# Designing a minibinder for a bacterial DUF5655 protein

The target is a DUF5655 domain-containing protein from bacteria.

Target sequence: MSDSNATQTRLEIISDRTKDAHARIQQDFQSINPVVGLNRRMRNVGFPVDTITIDCLQTRRRIIILLNDETPETVQYQFAFKDKDPSSEFKTIQFNELTEQMLYDWIVSYFSSDKN

Starting binder: MSLYERILRRLLRVLGGRASRRIRRALRRVVRAARFTDDPAAVLKSFIRVVRRTIPYPTFIVIVNRELEKVPEFSESEVFQ

A model of the two together, with the target as the first chain:
């Protein structure tokens, strides 16, 4: 048994799903090239929450994904903007619902649907 | 000024407009307490406890994360494109 299966964090799992979606996006679309950021910096100040951001640099749209250790079965997310404060409205889904396909669909929908 | 005090002052500046006058006053007291504390993480938790009345926790996390990213000591991220 490799230690990658036994010790993989929720951040690593979502990162892998995001990488797979990203690769498919690049194959399927010429104009969508999301930038994915991952960080654990909130832990350095005592908050057990990891953050994933998926950015469209052209439209300045950002998908925010939060992984909170205190609710490990869920994911919180928001479709937001890179240059603006997030709204107060985060949605919650089950961790297992946030599949590669759902991430792919989010990226296509949010980064393409309102180009103007 | 300590790193934690700098972070708290930046957060007060960013979050203060979202809070009532009474809450802003309470947040200023928490930030001042950071100058004299042996436990700056406890001061941050106190800040969170005060701001919870006006700001949902995930919104607070994202704003704090953004401000920490601007500080070289906390700016590290993994990025792929």

All structures and binding effects described here are computed predictions, and none has been measured.

## Round 1: E78Q

Does E78Q sacrifice predicted binding strength?

No, strength is about the same, and the parent sequence (the best design so far) stays. Glu78, in the binder's strand, hydrogen-bonds backbone to backbone with target Leu38 and rests against it. Glutamine does both, suggesting that the charge is dispensable.

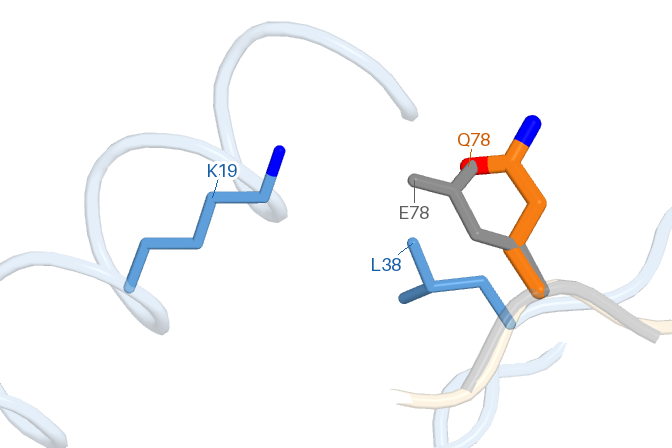
E78Q beside target Lys19 and Leu38, with the old side chain gray, the new one orange and target residues blue. The close-ups each come from a single predicted structure, whose polar contacts are dashed; the text counts only contacts that most of the models share.

## Round 2: F80W

Is this binder improved by F80W?

It appears not; predicted binding barely moves, so the change is dropped. Binder Phe80 lies against target Thr18, Lys19, His22 and Val36, and pairs its backbone with Val36. Tryptophan keeps all of this, but its larger ring finds no new partner.

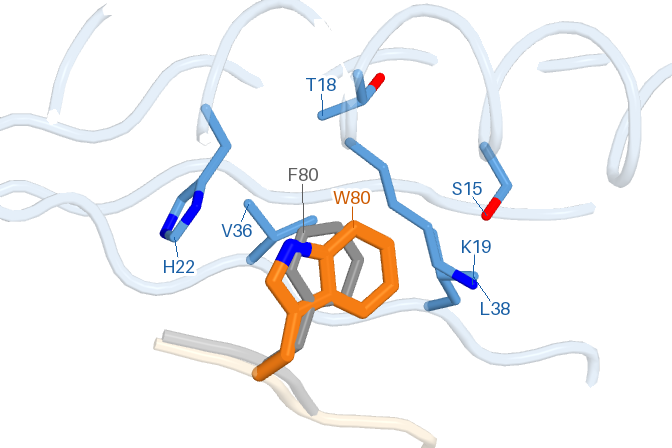
F80W with target Thr18, Lys19, His22 and Val36.

## Round 3: P58A

How does the P58A variant fare against the target compared with the parent sequence?

It is predicted to fare about equally and is not kept. Pro58, early in the binder's fourth helix, touches target Gln76 and Phe90. The smaller alanine reaches only Phe90, so the Gln76 contact seems to contribute little.

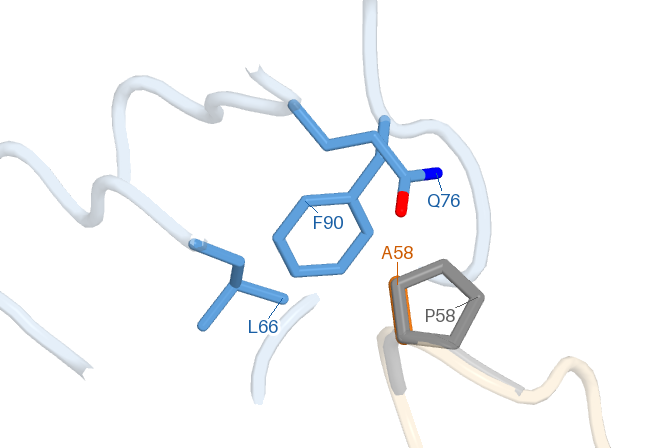
P58A with target Leu66, Gln76 and Phe90.

## Round 4: L68G

Does the L68G variant still hold onto the target as well as before?

No, it is predicted to hold on far less well and is discarded. Leu68, in the binder's fourth helix, nestles against target Arg41 and Val45. With glycine, no reliable bound arrangement emerges. Glycine probably both removes nonpolar packing and loosens the helix.

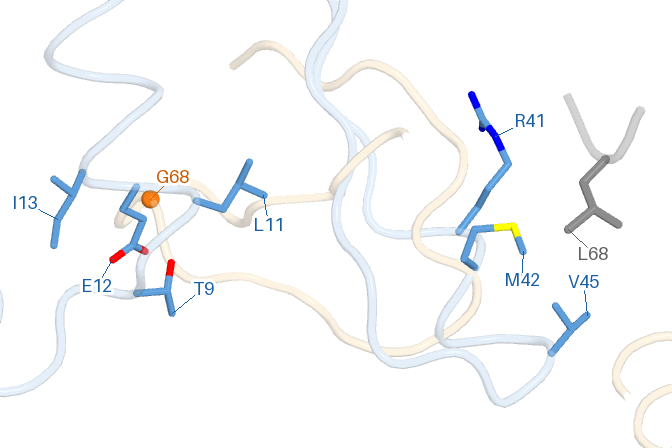
L68G, laid onto the earlier design's pose, near target Arg41, Met42 and Val45.

## Round 5: F74N

Does the F74N variant gain or lose affinity for the target?

It gains a great deal of predicted affinity and becomes the parent sequence. In a binder loop, Phe74 leans on target Asn44 and Val45. Asparagine trades that packing for a hydrogen bond to Asn44, keeping the backbone bond to target Arg41.

Elsewhere, binder Arg13 and Val14 engage target Asp85, and binder Pro40 meets target Val45. Binder Phe60 leaves target Phe47, while binder Arg66 and Glu69 lose their salt bridges to target Asp85 and Arg41, respectively. The gain may owe more to this rearrangement than to the new bond.

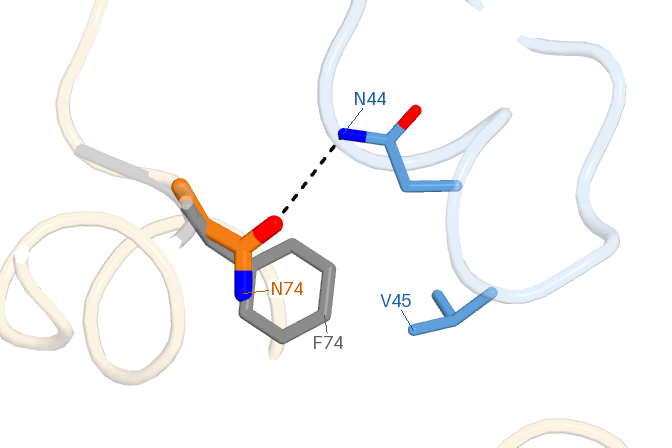
F74N with target Asn44 and Val45.

## Round 6: R66E+E69A+N74F

Does R66E+E69A+N74F sacrifice predicted binding strength?

No, strength improves, and this variant becomes the parent sequence. Arg66, in the binder's fourth helix, bonds to the backbone of target Phe81 and Lys84 but sits near the like-charged target Arg62. Glutamate turns that repulsion into a salt bridge, a plausible but unisolated source of the gain.

Binder Ala69 touches target Arg41 as glutamate did. Binder Phe74 returns, undoing the previous change and again packing against target Asn44 and Val45. Binder Phe60 also regains target Phe47.

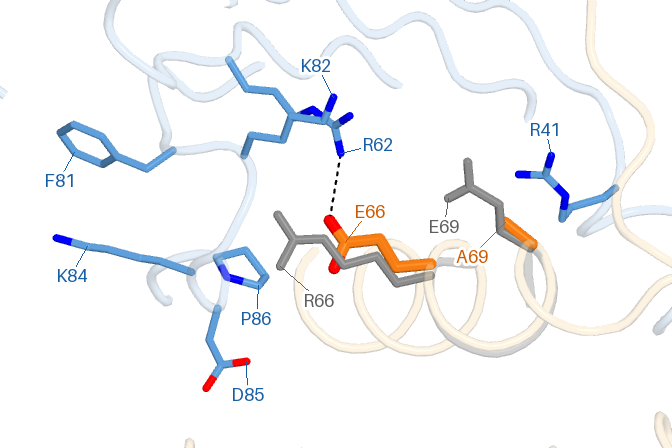
R66E and E69A with target Arg41, Arg62, Phe81 and Lys84.

## Round 7: F60H

Is this binder improved by F60H?

It appears not; predicted binding worsens, and Phe60 stays. This ring on the binder's fourth helix meets target Phe47, whereas the more polar histidine makes no lasting contact. Binder Arg10, Arg13 and Val14 also lose target Asp85, although binder Arg18 picks it up. Since round 5 succeeds without the ring contact, the wider shift may matter too.

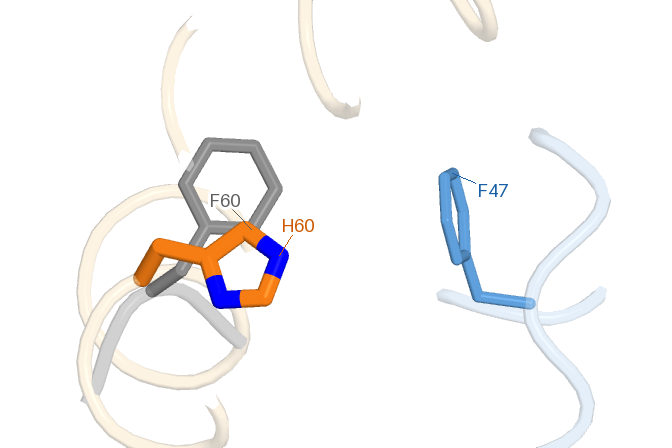
F60H with target Phe47.

## Round 8: E76Q

How does the E76Q variant compare with the parent sequence?

It is predicted to fare about equally and is set aside. Binder loop residue Glu76 hydrogen-bonds to target Arg41 through its backbone, which glutamine does equally well.

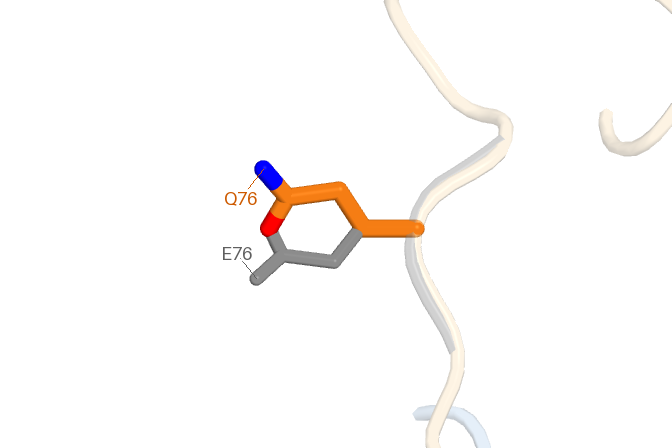
E76Q, with no target residue close enough to be drawn.

## Round 9: I48L+V79R+F80S

Does the I48L+V79R+F80S variant still hold onto the target as well as before?

No, its predicted hold is far weaker, and it is rejected. In the binder's third helix, Leu48 packs against target Val45 and Phe47, where isoleucine only grazed Phe47. In the binder's strand, Arg79 pairs backbones with target Leu38, where valine made only glancing contacts. Binder Ser80, however, loses the ring's packing and the backbone bond to target Val36. That loss is the likeliest cause, though it is not tested alone.

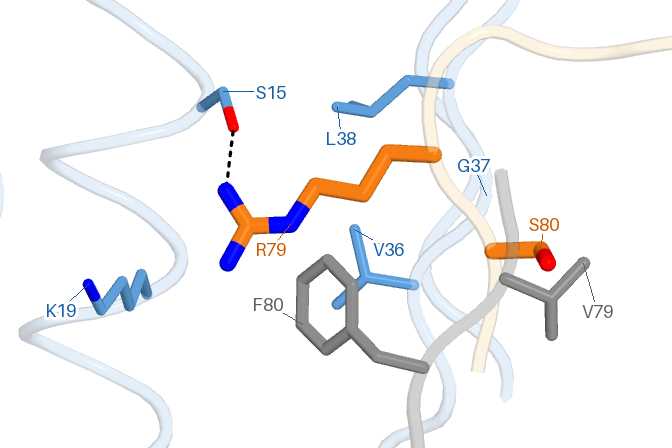
F80S and V79R, with the old binder laid onto the new pose, near target Lys19, Val36 and Leu38.

## Round 10: N65D+L68A+S77A

Does the N65D+L68A+S77A variant gain or lose affinity?

It loses much predicted affinity and is not adopted. Asn65, in the binder's fourth helix, hydrogen-bonds to target Asn39, Arg41 and Thr51. Aspartate forms a salt bridge with Arg41 but gives up the other partners. Binder Ala68 no longer reaches target Arg41 or Val45, while binder loop position 77 stays marginal. Round 4 makes the missing leucine the leading suspect.

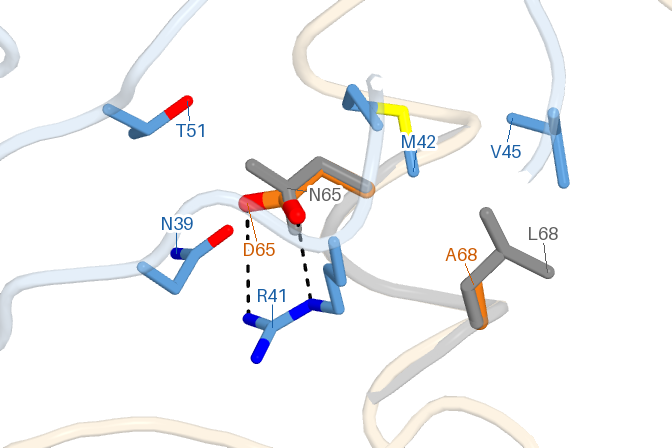
N65D and L68A with target Asn39, Arg41, Val45 and Thr51.

## Round 11: P58L

Does P58L sacrifice predicted binding strength?

No, strength is preserved, and the parent sequence stands. Binder Leu58 keeps proline's contacts with target Gln76 and Phe90 and adds target Leu66, while binder Phe60 slips off target Phe47. With alanine also tolerated, size seems unimportant here.

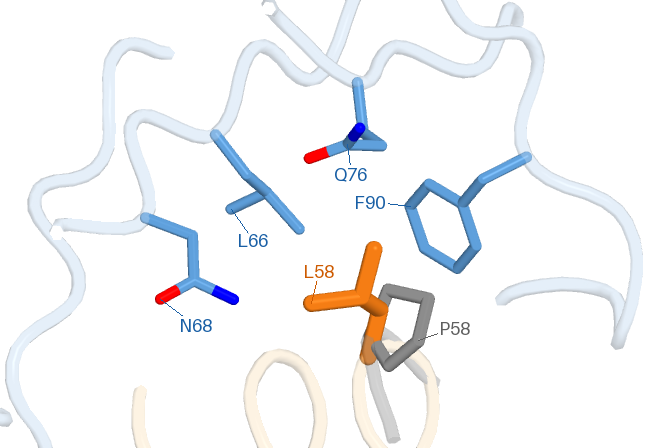
P58L with target Leu66, Gln76 and Phe90.

## Round 12: F80Y

Is this binder improved by F80Y?

It appears not; predicted binding is much the same, so phenylalanine stays. Binder Tyr80 adds a hydrogen bond to the backbone of target Lys19 and loses target Thr18, keeping the other contacts. All the aromatics tried perform alike, suggesting that the ring is what counts.

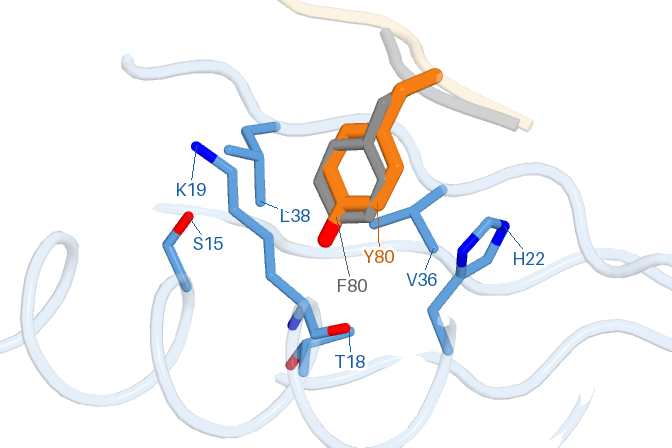
F80Y with target Thr18, Lys19, His22 and Val36.

## Round 13: V62T+N65D+Q81R

How does the V62T+N65D+Q81R variant fare against the target?

It is predicted to match the parent sequence, which stays. In the binder's fourth helix, the more polar Thr62 keeps valine's contacts with target Ile64 and Pro86 but loses target Leu66 and Phe90. Binder Asp65 forms a salt bridge with target Arg41 and this time retains target Thr51. At the binder's tip, Arg81 touches target Val35 as glutamine did, and binder Ser77 gains bonds to target Leu38 and Asn39. N65D can thus be tolerated, which hints that round 10 suffers from its other changes.

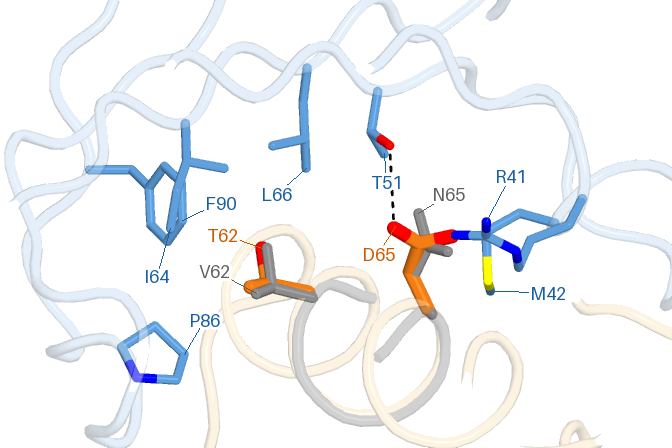
N65D and V62T with target Arg41, Thr51, Ile64, Leu66, Pro86 and Phe90.

## Round 14: E78I

Does the E78I variant still hold onto the target as well as before?

Yes, about as well in the prediction, so the parent sequence remains. Binder Glu78 now has a salt bridge to target Lys19. Isoleucine forfeits it but keeps the backbone pairing and packing with target Leu38, apparently the more important contacts.

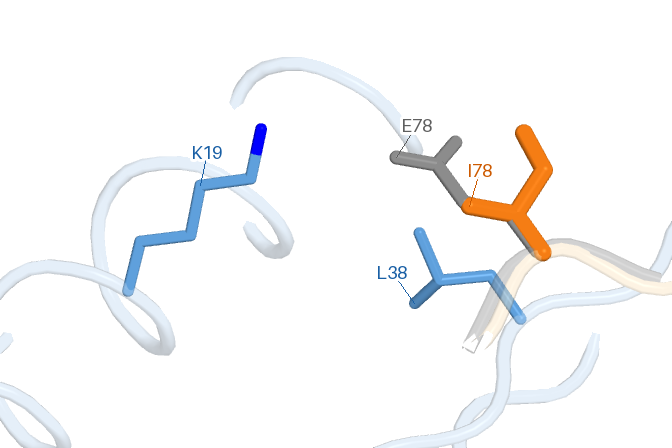
E78I with target Lys19 and Leu38.

## Round 15: R13Y+V14H+Q81N

Does the R13Y+V14H+Q81N variant gain or lose affinity?

Neither; predicted affinity is essentially unchanged, and the changes are dropped. In the binder's first helix, Tyr13 gives up arginine's salt bridge to target Asp85. Binder His14 reaches target Ser87 and hydrogen-bonds to Ser88, where valine touched Asp85, possibly compensating. Binder Asn81 keeps the contact with target Val35.

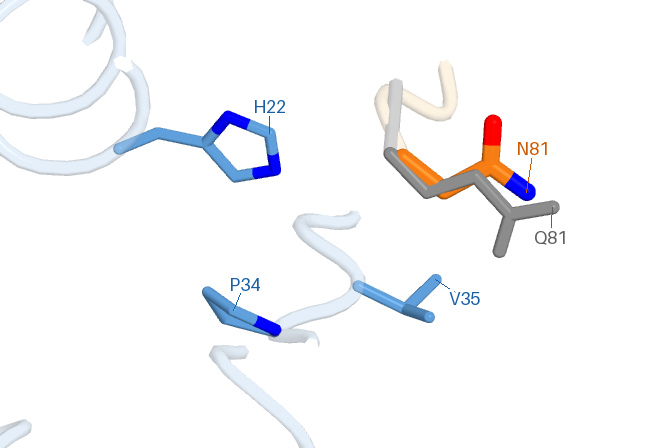
Q81N with target His22, Pro34 and Val35.

## Round 16: F60D+I61V+S77A

Does F60D+I61V+S77A sacrifice predicted binding strength?

Yes, a great deal, and the variant is discarded. Binder Asp60 loses the ring's contact with target Phe47. Binder Val61 still meets target Met42, Phe47 and Val49, as isoleucine did, and binder position 77 remains peripheral. Binder Arg13 and Val14 also leave target Asp85. A charge beside a nonpolar patch is a plausible culprit, consistent with round 7, but the other changes may contribute.

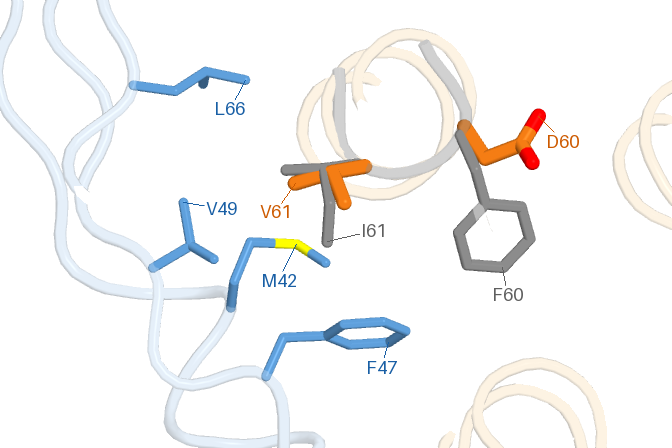
I61V and F60D with target Met42, Phe47, Val49 and Leu66.

## Round 17: Q81H

Is this binder improved by Q81H?

It appears not; predicted binding is about level, and glutamine stays. Binder His81 still touches target Val35 and adds a backbone hydrogen bond to target His22. The chain's end is probably too mobile for that bond to count for much.

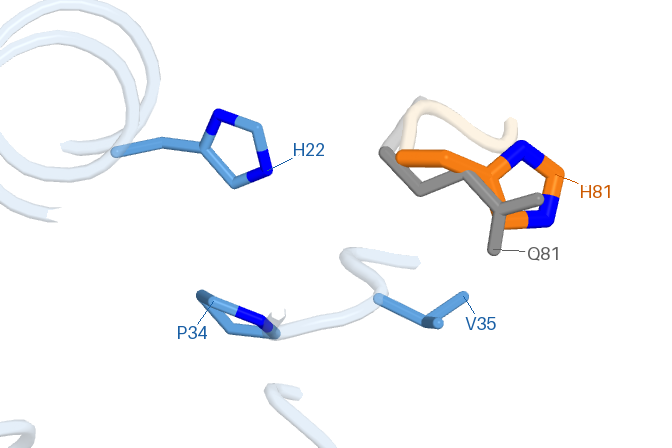
Q81H with target His22, Pro34 and Val35.

## Round 18: L44E+L68V+E78S

How does the L44E+L68V+E78S variant compare with the parent sequence?

It is predicted to fare far worse and is rejected. Leu44, in the binder's third helix, covers target Val45 and Phe47, and glutamate loses both. Binder Val68 still touches target Arg41 and Val45, though it is shorter than leucine and less suited to helices. Binder Ser78 keeps target Leu38 but loses the Lys19 salt bridge, which round 14 suggests is expendable. Suspicion therefore falls on positions 44 and 68, without separating them.

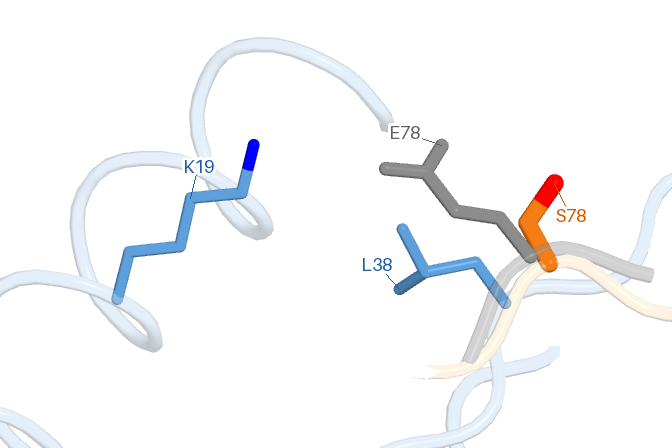
E78S with target Lys19 and Leu38.

## Round 19: R10D

Does the R10D variant still hold onto the target as well as before?

No, it is predicted to hold on far less well, so arginine stays. Arg10, in the binder's first helix, forms a salt bridge with target Asp85. Aspartate makes no stable contact, and binder Arg13 and Val14 lose Asp85 too. Like charges probably push this helix away.

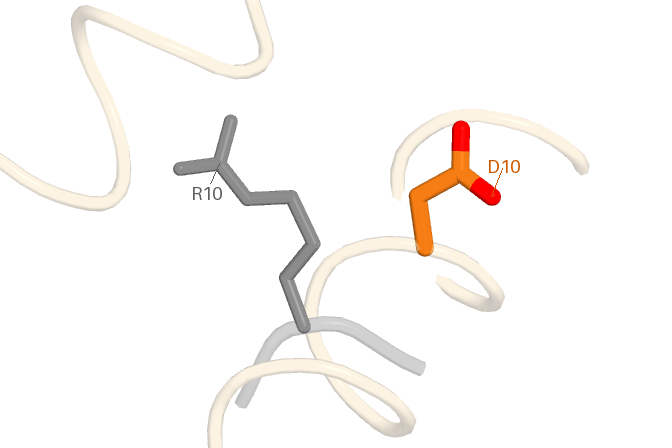
R10D, with the old binder laid onto the new pose and no target residue close enough to be drawn.

## What this target wants from a binder

The best design comes from round 6. It differs from the start only by R66E+E69A, yet is predicted to bind far better, with a confidently modelled interface.

Final binder: MSLYERILRRLLRVLGGRASRRIRRALRRVVRAARFTDDPAAVLKSFIRVVRRTIPYPTFIVIVNEELAKVPEFSESEVFQ

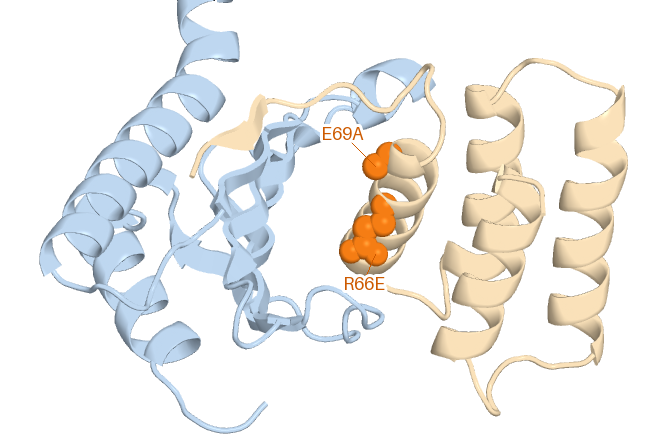
The final complex, with the target pale blue, the binder pale orange and the side chains that differ from the start as orange spheres.

The predictions favor nonpolar side chains over the target's Met42, Val45, Phe47 and Val49 patch. Binder Leu68 and Phe60 have the clearest support, joined in the model by Leu44, Ile61 and Val64. They also favor complementary charges: binder Arg10 facing target Asp85 and, less certainly, binder Glu66 facing target Arg62.

Target Arg41 is held by a polar side chain at binder position 65 and by the backbone of binder residues 74 to 76. The binder's strand pairs with target Leu38 and Val36, and appears to need an aromatic ring at position 80. Binder positions 58, 76, 78 and 81 accept varied side chains without predicted gain.

The predictions argue against shrinking binder Leu68, putting polar or charged residues at binder positions 44 and 60, removing the ring at 80, or placing an acid at 10, though the evidence against changing 44 and removing the ring comes only from combined changes.